Biochemist: The surface this nanobody covers is a patch of beta strands and loops on its target, a YhcH/YjgK/YiaL family protein from Bacteroidota.

The target sequence is MVIDKIENYRLYSKLTKRLAKGFEFITETDLVTIESGKHQIDNDDVFAIVQEYDTKEEKDCVLEGHHKYIDIQYVIQGVELMGFTPLTNQLVVEENLEKDYTFYNGETSMLRVEEGMFTIFFPEDLHRPSVKAGEISKVKKVVVKVKI

The starting binder is EVQLVESGGGLVQPGGSLRLSCAASGRTLSYYAFAWFRQAPGQEREFVAGISWSNGSTLYADSVRGRFTNSRDNSKNTLYLQMNSLRAEDTAVYYCAAVPSRLFDPAVILDFIDYWGQGTLVTVSS

Predicted structure:
Amino acid sequence: MVIDKIENYRLYSKLTKRLAKGFEFITETDLVTIESGKHQIDNDDVFAIVQEYDTKEEKDCVLEGHHKYIDIQYVIQGVELMGFTPLTNQLVVEENLEKDYTFYNGETSMLRVEEGMFTIFFPEDLHRPSVKAGEISKVKKVVVKVKI
Amino acid sequence: EVQLVESGGGLVQPGGSLRLSCAASGRTLSYYAFAWFRQAPGQEREFVAGISWSNGSTLYADSVRGRFTNSRDNSKNTLYLQMNSLRAEDTAVYYCAAVPSRLFDPAVILDFIDYWGQGTLVTVSS
């Protein structure tokens, strides 16, 4: 798991060519004005999901993981907490291998992710995003899905 | 796993009303948001209304806002779509659908639907 400010992205973009494409999209696109929705970067190998939403109470957010894709989650505007825990022996609640998600029960450590910061969640990085940071507030976020 | 069964479709005159029901089952309903989609002949499925299972937050397509009301009854695991002031253009097969709750956003929701119901036909005709 990575949490860092966008200025340090080059340290992580060297890990794979597809991660580099993901960070290129984040750093070279006008994210403030980008439309919400799905954006292709490199077919199904690298794509972005842009969303605007209100943060939620922790109890209304789910703990999830992905087997086939790495998440780069970049906060364009606003702030949220993202729960994190490594995959160990958590109870699997549901798994959809075709859609590439698994739901878990488990405790998490909360990460404060502010505007201009990103997280990287690898397949064994369980995460609970979109949790309110103090008050419920609006967030604009891009999630770049990077195929392993 | 989530299963969805729609009912309540039928023939109605313009200006009339119908209430659609979606019986939801499964152990994991709280991990999902739920939506109504519709598909007219020769058209793609379009978002109509959505509701979060956990907190009851609702979303509506502009074409139905003020005429349709989305609701849920968690004690019966049932979702409802109250359709008022029906028009000929509302004629479609209506589908109940489930999406992971974090993707409850009209901009992306159709791309990420995990479960669909079988659909129920609504015909608005004089």
């Amino acid at each position: 798991m990575v949490i860092d400010k966008i200025e340090n992205y080059r340290l992580y973009s060297k890990l794979t060519k597809r991660l580099a494409k993901g960070f290129e999209f984040i750093t070279e696109t006008d994210l403030v004005t980008i439309e919400s929705g799905k954006h292709q970067i490199d077919n199904d190998d690298v794509f972005a999901i842009v969303q605007e939403y209100d943060t939620k109470e922790e109890k209304d957010c789910v703990l999830e993981g992905h087997h086939k894709y790495i998440d780069i989650q970049y906060v364009i505007q606003g702030v949220e907490l993202m729960g994190f825990t490594p995959l160990t022996n958590q109870l699997v609640v549901e798994e959809n291998l075709e859609k590439d998600y698994t739901f878990y029960n488990g405790e998490t450590s909360m990460l404060r992710v502010e505007e201009g910061m990103f997280t990287i969640f690898f397949p064994e990085d369980l995460h609970r995003p979109s949790v309110k940071a103090g008050e419920i507030s609006k967030v604009k976020k891009v999630v770049v899905k990077v195929k392993i | 796993e989530v299963q969805l069964v729609e009912s309540g479709g039928g023939l109605v005159q313009p200006g009339g009303s119908l209430r659609l029901s979606c019986a939801a089952s499964g152990r994991t309903l709280s991990y999902y948001a739920f939506a109504w989609f519709r598909q007219a002949p020769g058209q793609e499925r379009e978002f109509v209304a959505g509701i979060s299972w956990s907190n009851g937050s609702t979303l509506y397509a502009d074409s139905v806002r003020g005429r349709f009301t989305n609701s849920r009854d968690n004690s019966k695991n049932t979702l409802y779509l109250q359709m008022n002031s029906l028009r000929a253009e509302d004629t479609a097969v209506y589908y109940c659908a489930a999406v992971p709750s974090r993707l409850f956003d009209p901009a992306v929701i159709l791309d990420f639907i995990d479960y669909w119901g079988q659909g129920t036909l609504v015909t608005v005709s004089s």

Structural biologist: All structures and outcomes here are computed, not measured, and real binding may differ. Numbering runs sequentially along each chain, with no antibody scheme, and each round edits the best binder so far, the parent.

Biochemist: In the binder's CDR3, A107 rests against target S36. Could A107N give a tighter hold?

Structural biologist: No, a looser hold is predicted. Asparagine still meets S36, but binder Y31 loses its hydrogen bond to target N105, and binder P100 its contact with target Y101. The binder may settle differently.

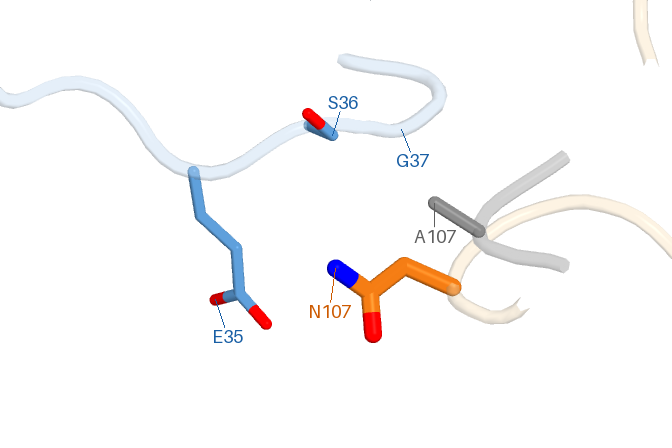
A107N beside target E35, S36 and G37, with the old side chain gray, the new one orange and target residues blue. Only one of the repeated predictions is pictured each time, with dashes for its possible hydrogen bonds; the text follows the consensus of the predictions, so the two can differ.

Biochemist: Binder S101 grazes target K56, D60 and V62. Would S101A be preferred over the parent?

Structural biologist: No, neither is expected to bind better. Alanine only brushes K56, so the hydroxyl seems to contribute little.

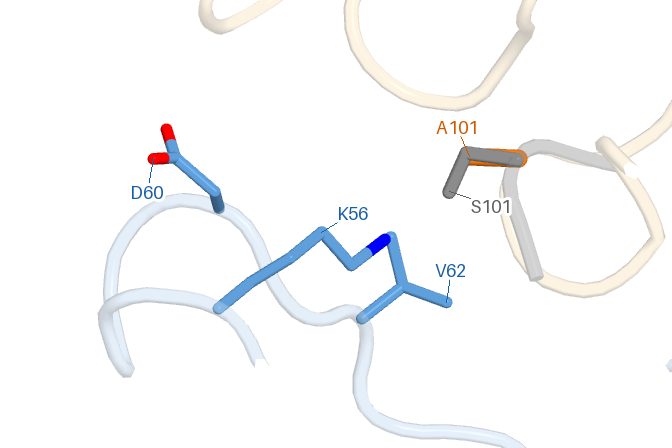
S101A near target K56, D60 and V62.

Biochemist: Take Y31I with I113F. In CDR1, Y31 lies against target V62, V93 and F103 and hydrogen-bonds to N105, while binder I113 bonds through its backbone to target K99. Positive, negative or null for affinity?

Structural biologist: Strongly negative, by prediction. The variant cannot be placed reliably on the target, and this round cannot separate the two edits.

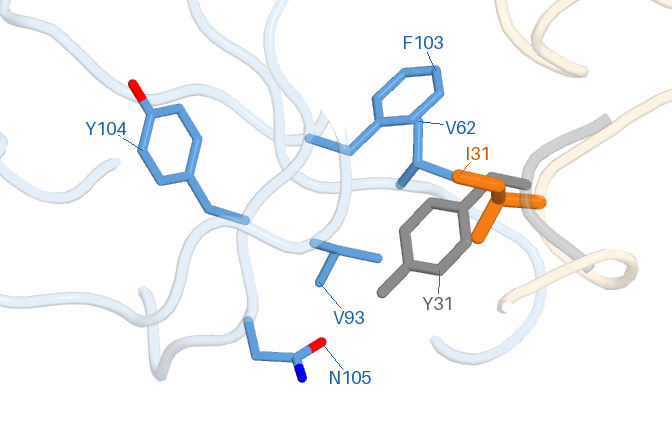
Y31I laid onto the parent's pose, near target V62, V93, F103 and N105.

Biochemist: In CDR2, S54 just reaches target D60. Could S54Y tighten the hold?

Structural biologist: No, the modelled hold is far looser. Tyrosine may be too bulky here, though there is no dependable pose to check that against.

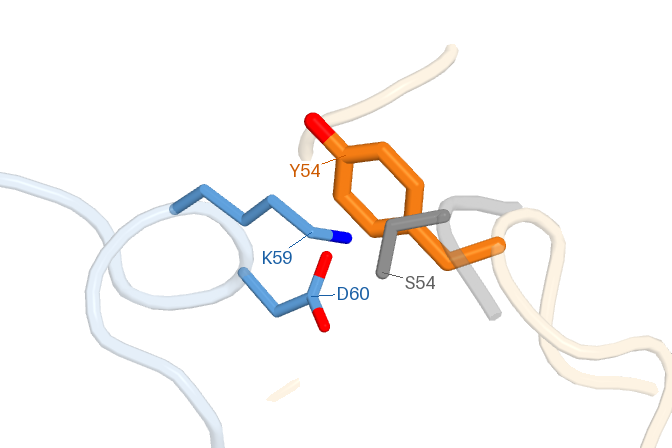
S54Y beside target K59 and D60.

Biochemist: Binder D114 touches target Y101 and hydrogen-bonds to it. Would D114A be preferred?

Structural biologist: Yes, it is predicted to bind far better and becomes the parent. Alanine keeps the contact without the bond, and binder Y32 now packs against Y101 too, while binder R102 fits less closely against target E64. Stripping water from the aspartate may have cost more than its bond repaid.

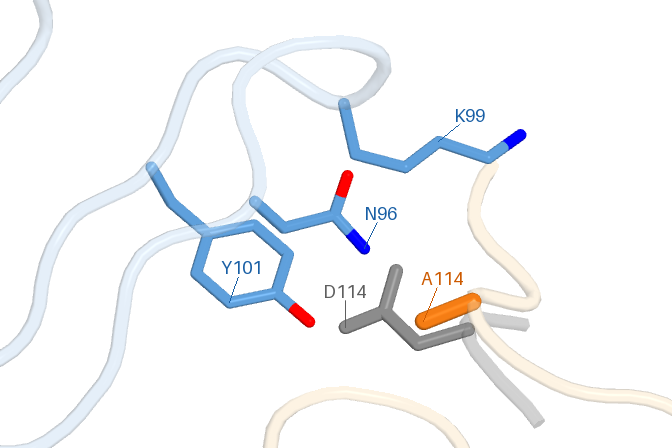
D114A with target N96, K99 and Y101.

Biochemist: On this parent, binder A107 still meets target S36. How would you rate A107N now?

Structural biologist: Null for predicted affinity, so alanine stays. The S36 contact persists, and binder S54, R102 and V108 gain packing against target D60, E64 and I49, respectively, without evident benefit. The earlier penalty apparently depends on the surrounding sequence.

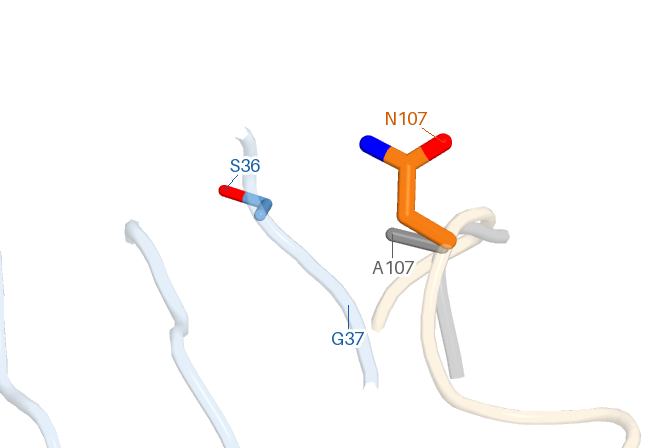
A107N next to target S36 and G37.

Biochemist: Binder R102 makes a salt bridge with target E64 and a backbone hydrogen bond to Q51. Could R102S give a tighter hold?

Structural biologist: Yes, the computed hold is tighter, and the edit carries forward. Serine keeps the backbone bond and hydrogen-bonds to E64. Binder S54 now packs against and bonds to target D60, and binder L103 meets target I49. The shorter side chain probably lets neighboring residues seat better.

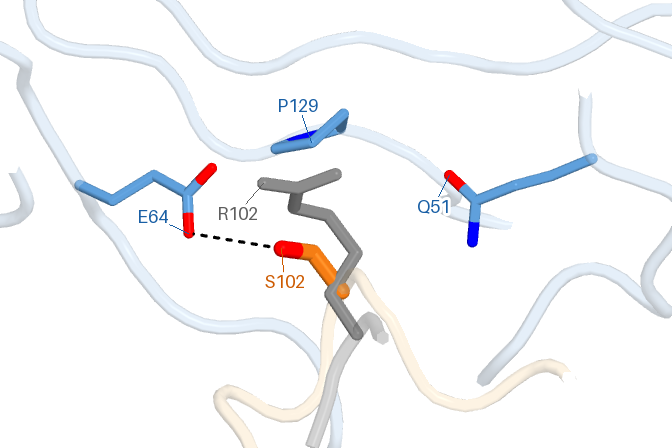
R102S among target Q51, E64 and P129.

Biochemist: In CDR2, N55 leans on target D60. Would N55K be preferred?

Structural biologist: No, the parent is expected to bind better. Despite its opposite charge, lysine hardly reaches D60, and binder S54 loses its packing there. The long side chain may simply fit poorly.

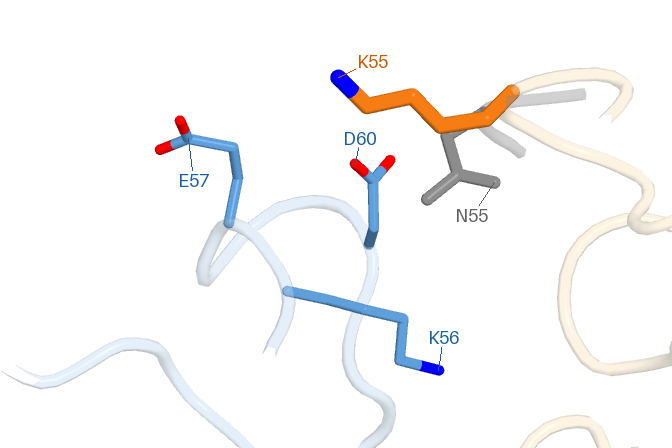
N55K near target K56, E57 and D60.

Biochemist: Back at binder A107, against target S36, is A107S positive, negative or null?

Structural biologist: Most likely null for computed affinity, and it is not kept. Serine makes the same contact, with no apparent gain from its hydroxyl.

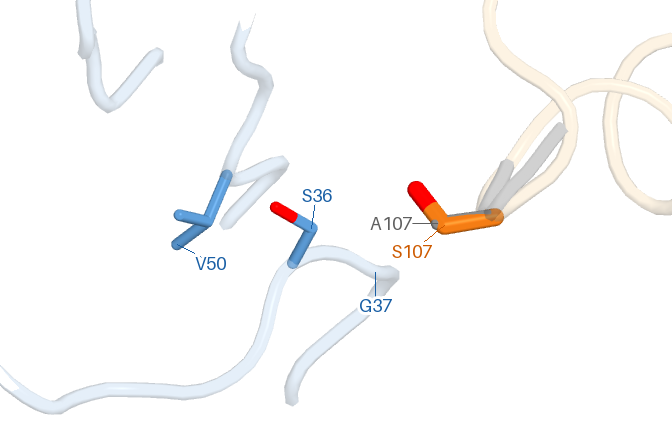
A107S with target S36, G37 and V50.

Biochemist: Binder Y31 still contacts target V62, V93, F103 and N105. Could Y31I alone tighten the hold?

Structural biologist: No, a far looser hold is predicted. Isoleucine touches target V62, E94 and F103 but loses V93 and the N105 bond. Binder T28 trades target E94 for V93, and binder Y32 stops packing against target Y101. The flat ring seems to position much of CDR1.

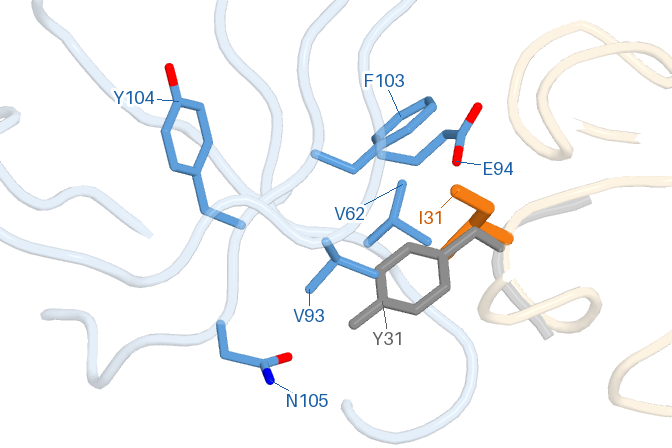
Y31I among target V62, V93, E94, F103 and N105.

Biochemist: Binder S54 sits against target D60 and hydrogen-bonds to it. Would S54F be preferred?

Structural biologist: No, the parent binds better in the prediction. Phenylalanine touches D60 without bonding, and binder N55 loses its contact there. Together with S54Y, this suggests that large rings suit this acidic spot poorly.

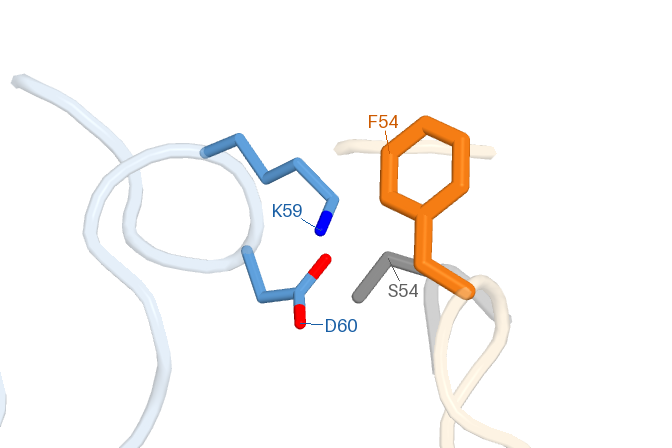
S54F beside target K59 and D60.

Biochemist: Binder I113 has that backbone bond to target K99. How would you rate I113W?

Structural biologist: Null for expected affinity, so the parent stays. Tryptophan only skims K99, and binder D111 takes over the backbone bond. Binder I109 gains target G37 and K38, while some contacts with target D60 and I49 disappear. These changes may cancel.

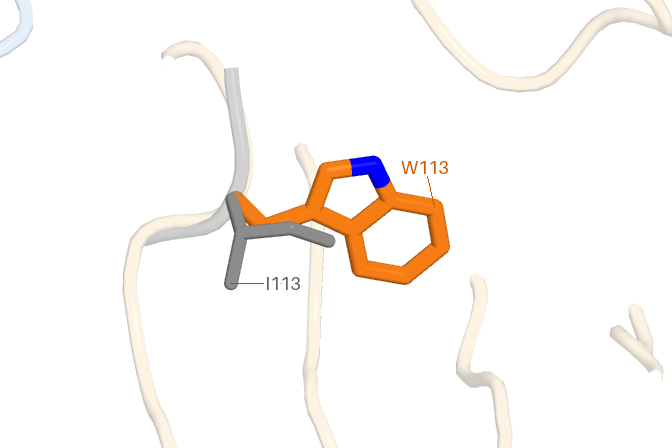
I113W, with no target residue close enough to be drawn.

Biochemist: Could Y31L with D111E give a tighter hold? Binder Y31 has its contacts around target F103, and binder D111 lightly brushes target K38 and K99.

Structural biologist: No, the modelled hold is looser. Glutamate settles against K38, but leucine retains only target V62 and F103, and binder Y32 loses packing against target Y101 and F103. Losing the ring is a plausible cause, though neither edit is isolated.

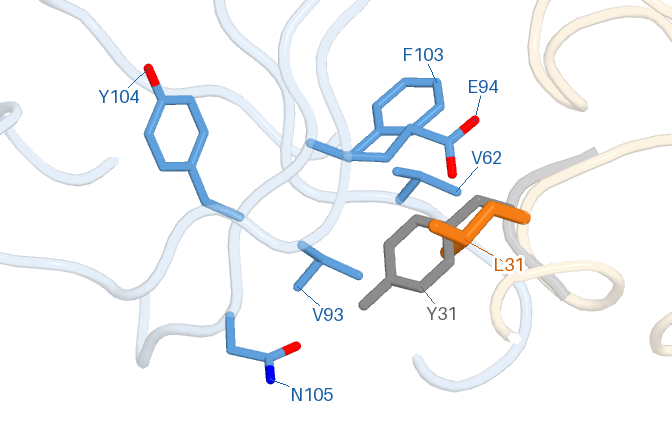
Y31L near target V62, V93, F103 and N105.

Biochemist: Binder L103 touches target I49, and binder F112 covers target F47 and I49. Would L103F with F112M be preferred?

Structural biologist: No, predicted binding favors the parent. The new phenylalanine keeps I49, but methionine leaves F47 and scarcely reaches I49, and binder V108 loses target Q51. Poorer coverage of this hydrophobic patch may matter, but either edit could be responsible.

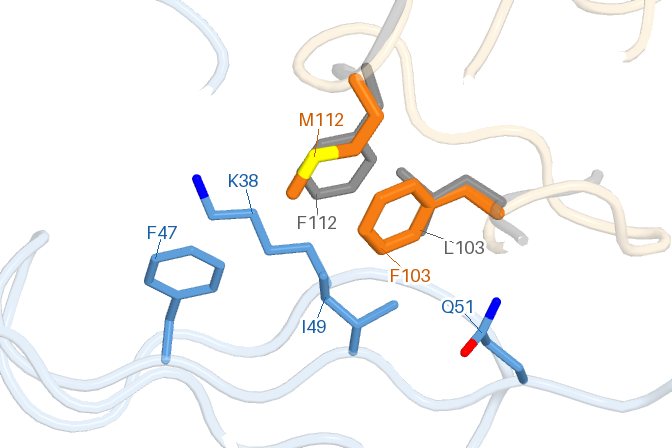
L103F and F112M with target K38, F47, I49 and Q51.

Biochemist: Y31F removes the binder hydroxyl that bonds to target N105. Positive, negative or null?

Structural biologist: Null, most likely, for modelled affinity, and tyrosine stays. Phenylalanine loses that bond but still lies against target V62, V93 and F103. The ring appears to matter more than the hydroxyl.

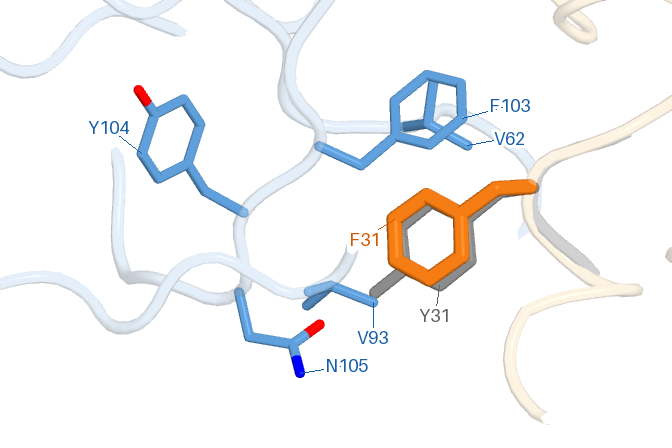
Y31F among target V62, V93, F103 and N105.

Biochemist: Binder A33 has no lasting target contact, and binder I113 bonds through its backbone to target K99. Could A33S with I113V tighten the hold?

Structural biologist: Yes, a tighter hold is predicted, and both are kept. Serine makes no lasting contact either, and valine preserves the K99 bond. New hydrogen bonds join the backbone of binder F104 to target Q51, and binder D105 to target S36, while some contacts with target D60 and I49 go. CDR3 may reseat, but the edited residues' own contacts don't explain the gain, and neither can take sole credit.

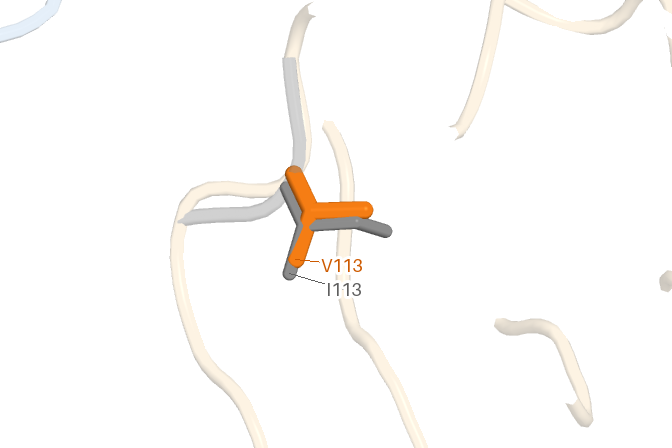
I113V, with no target residue near enough to be drawn.

Biochemist: Which design comes out best overall?

Structural biologist: The one carrying A33S, R102S, I113V and D114A. It is predicted to bind far better than the starting binder, with a confidently modelled interface.

Its sequence is EVQLVESGGGLVQPGGSLRLSCAASGRTLSYYSFAWFRQAPGQEREFVAGISWSNGSTLYADSVRGRFTNSRDNSKNTLYLQMNSLRAEDTAVYYCAAVPSSLFDPAVILDFVAYWGQGTLVTVSS

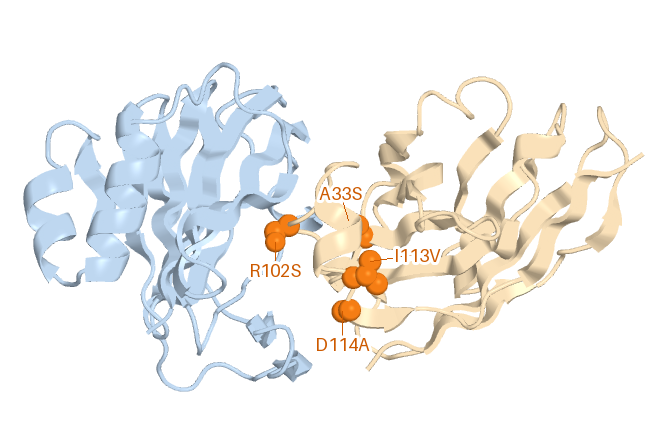
The whole final complex, with the target pale blue, the binder pale orange and side chains that differ from the start as orange spheres.

Biochemist: So what does this target want from a binder?

Structural biologist: The predictions favor an aromatic ring at binder position 31, tyrosine or phenylalanine, over target V62, V93 and F103. Nearby, binder Y32 and P100 cover target Y101 and F103, and binder T28, Y32 and Y115 hydrogen-bond to target E94, though those positions go untested. Binder V108 and F112 supply hydrophobic contact around target I49.

They also favor small side chains at two CDR3 positions: alanine at 114 against target Y101, and serine at 102 bonding to target E64. Each outranks a charged residue whose contact looks attractive. Binder S33 and V113 are favored as a pair, while positions 101 and 107 show no gain from the edits tried.

In the binder, they argue against branched aliphatic residues at 31, large rings at 54, lysine at 55, and L103F combined with F112M.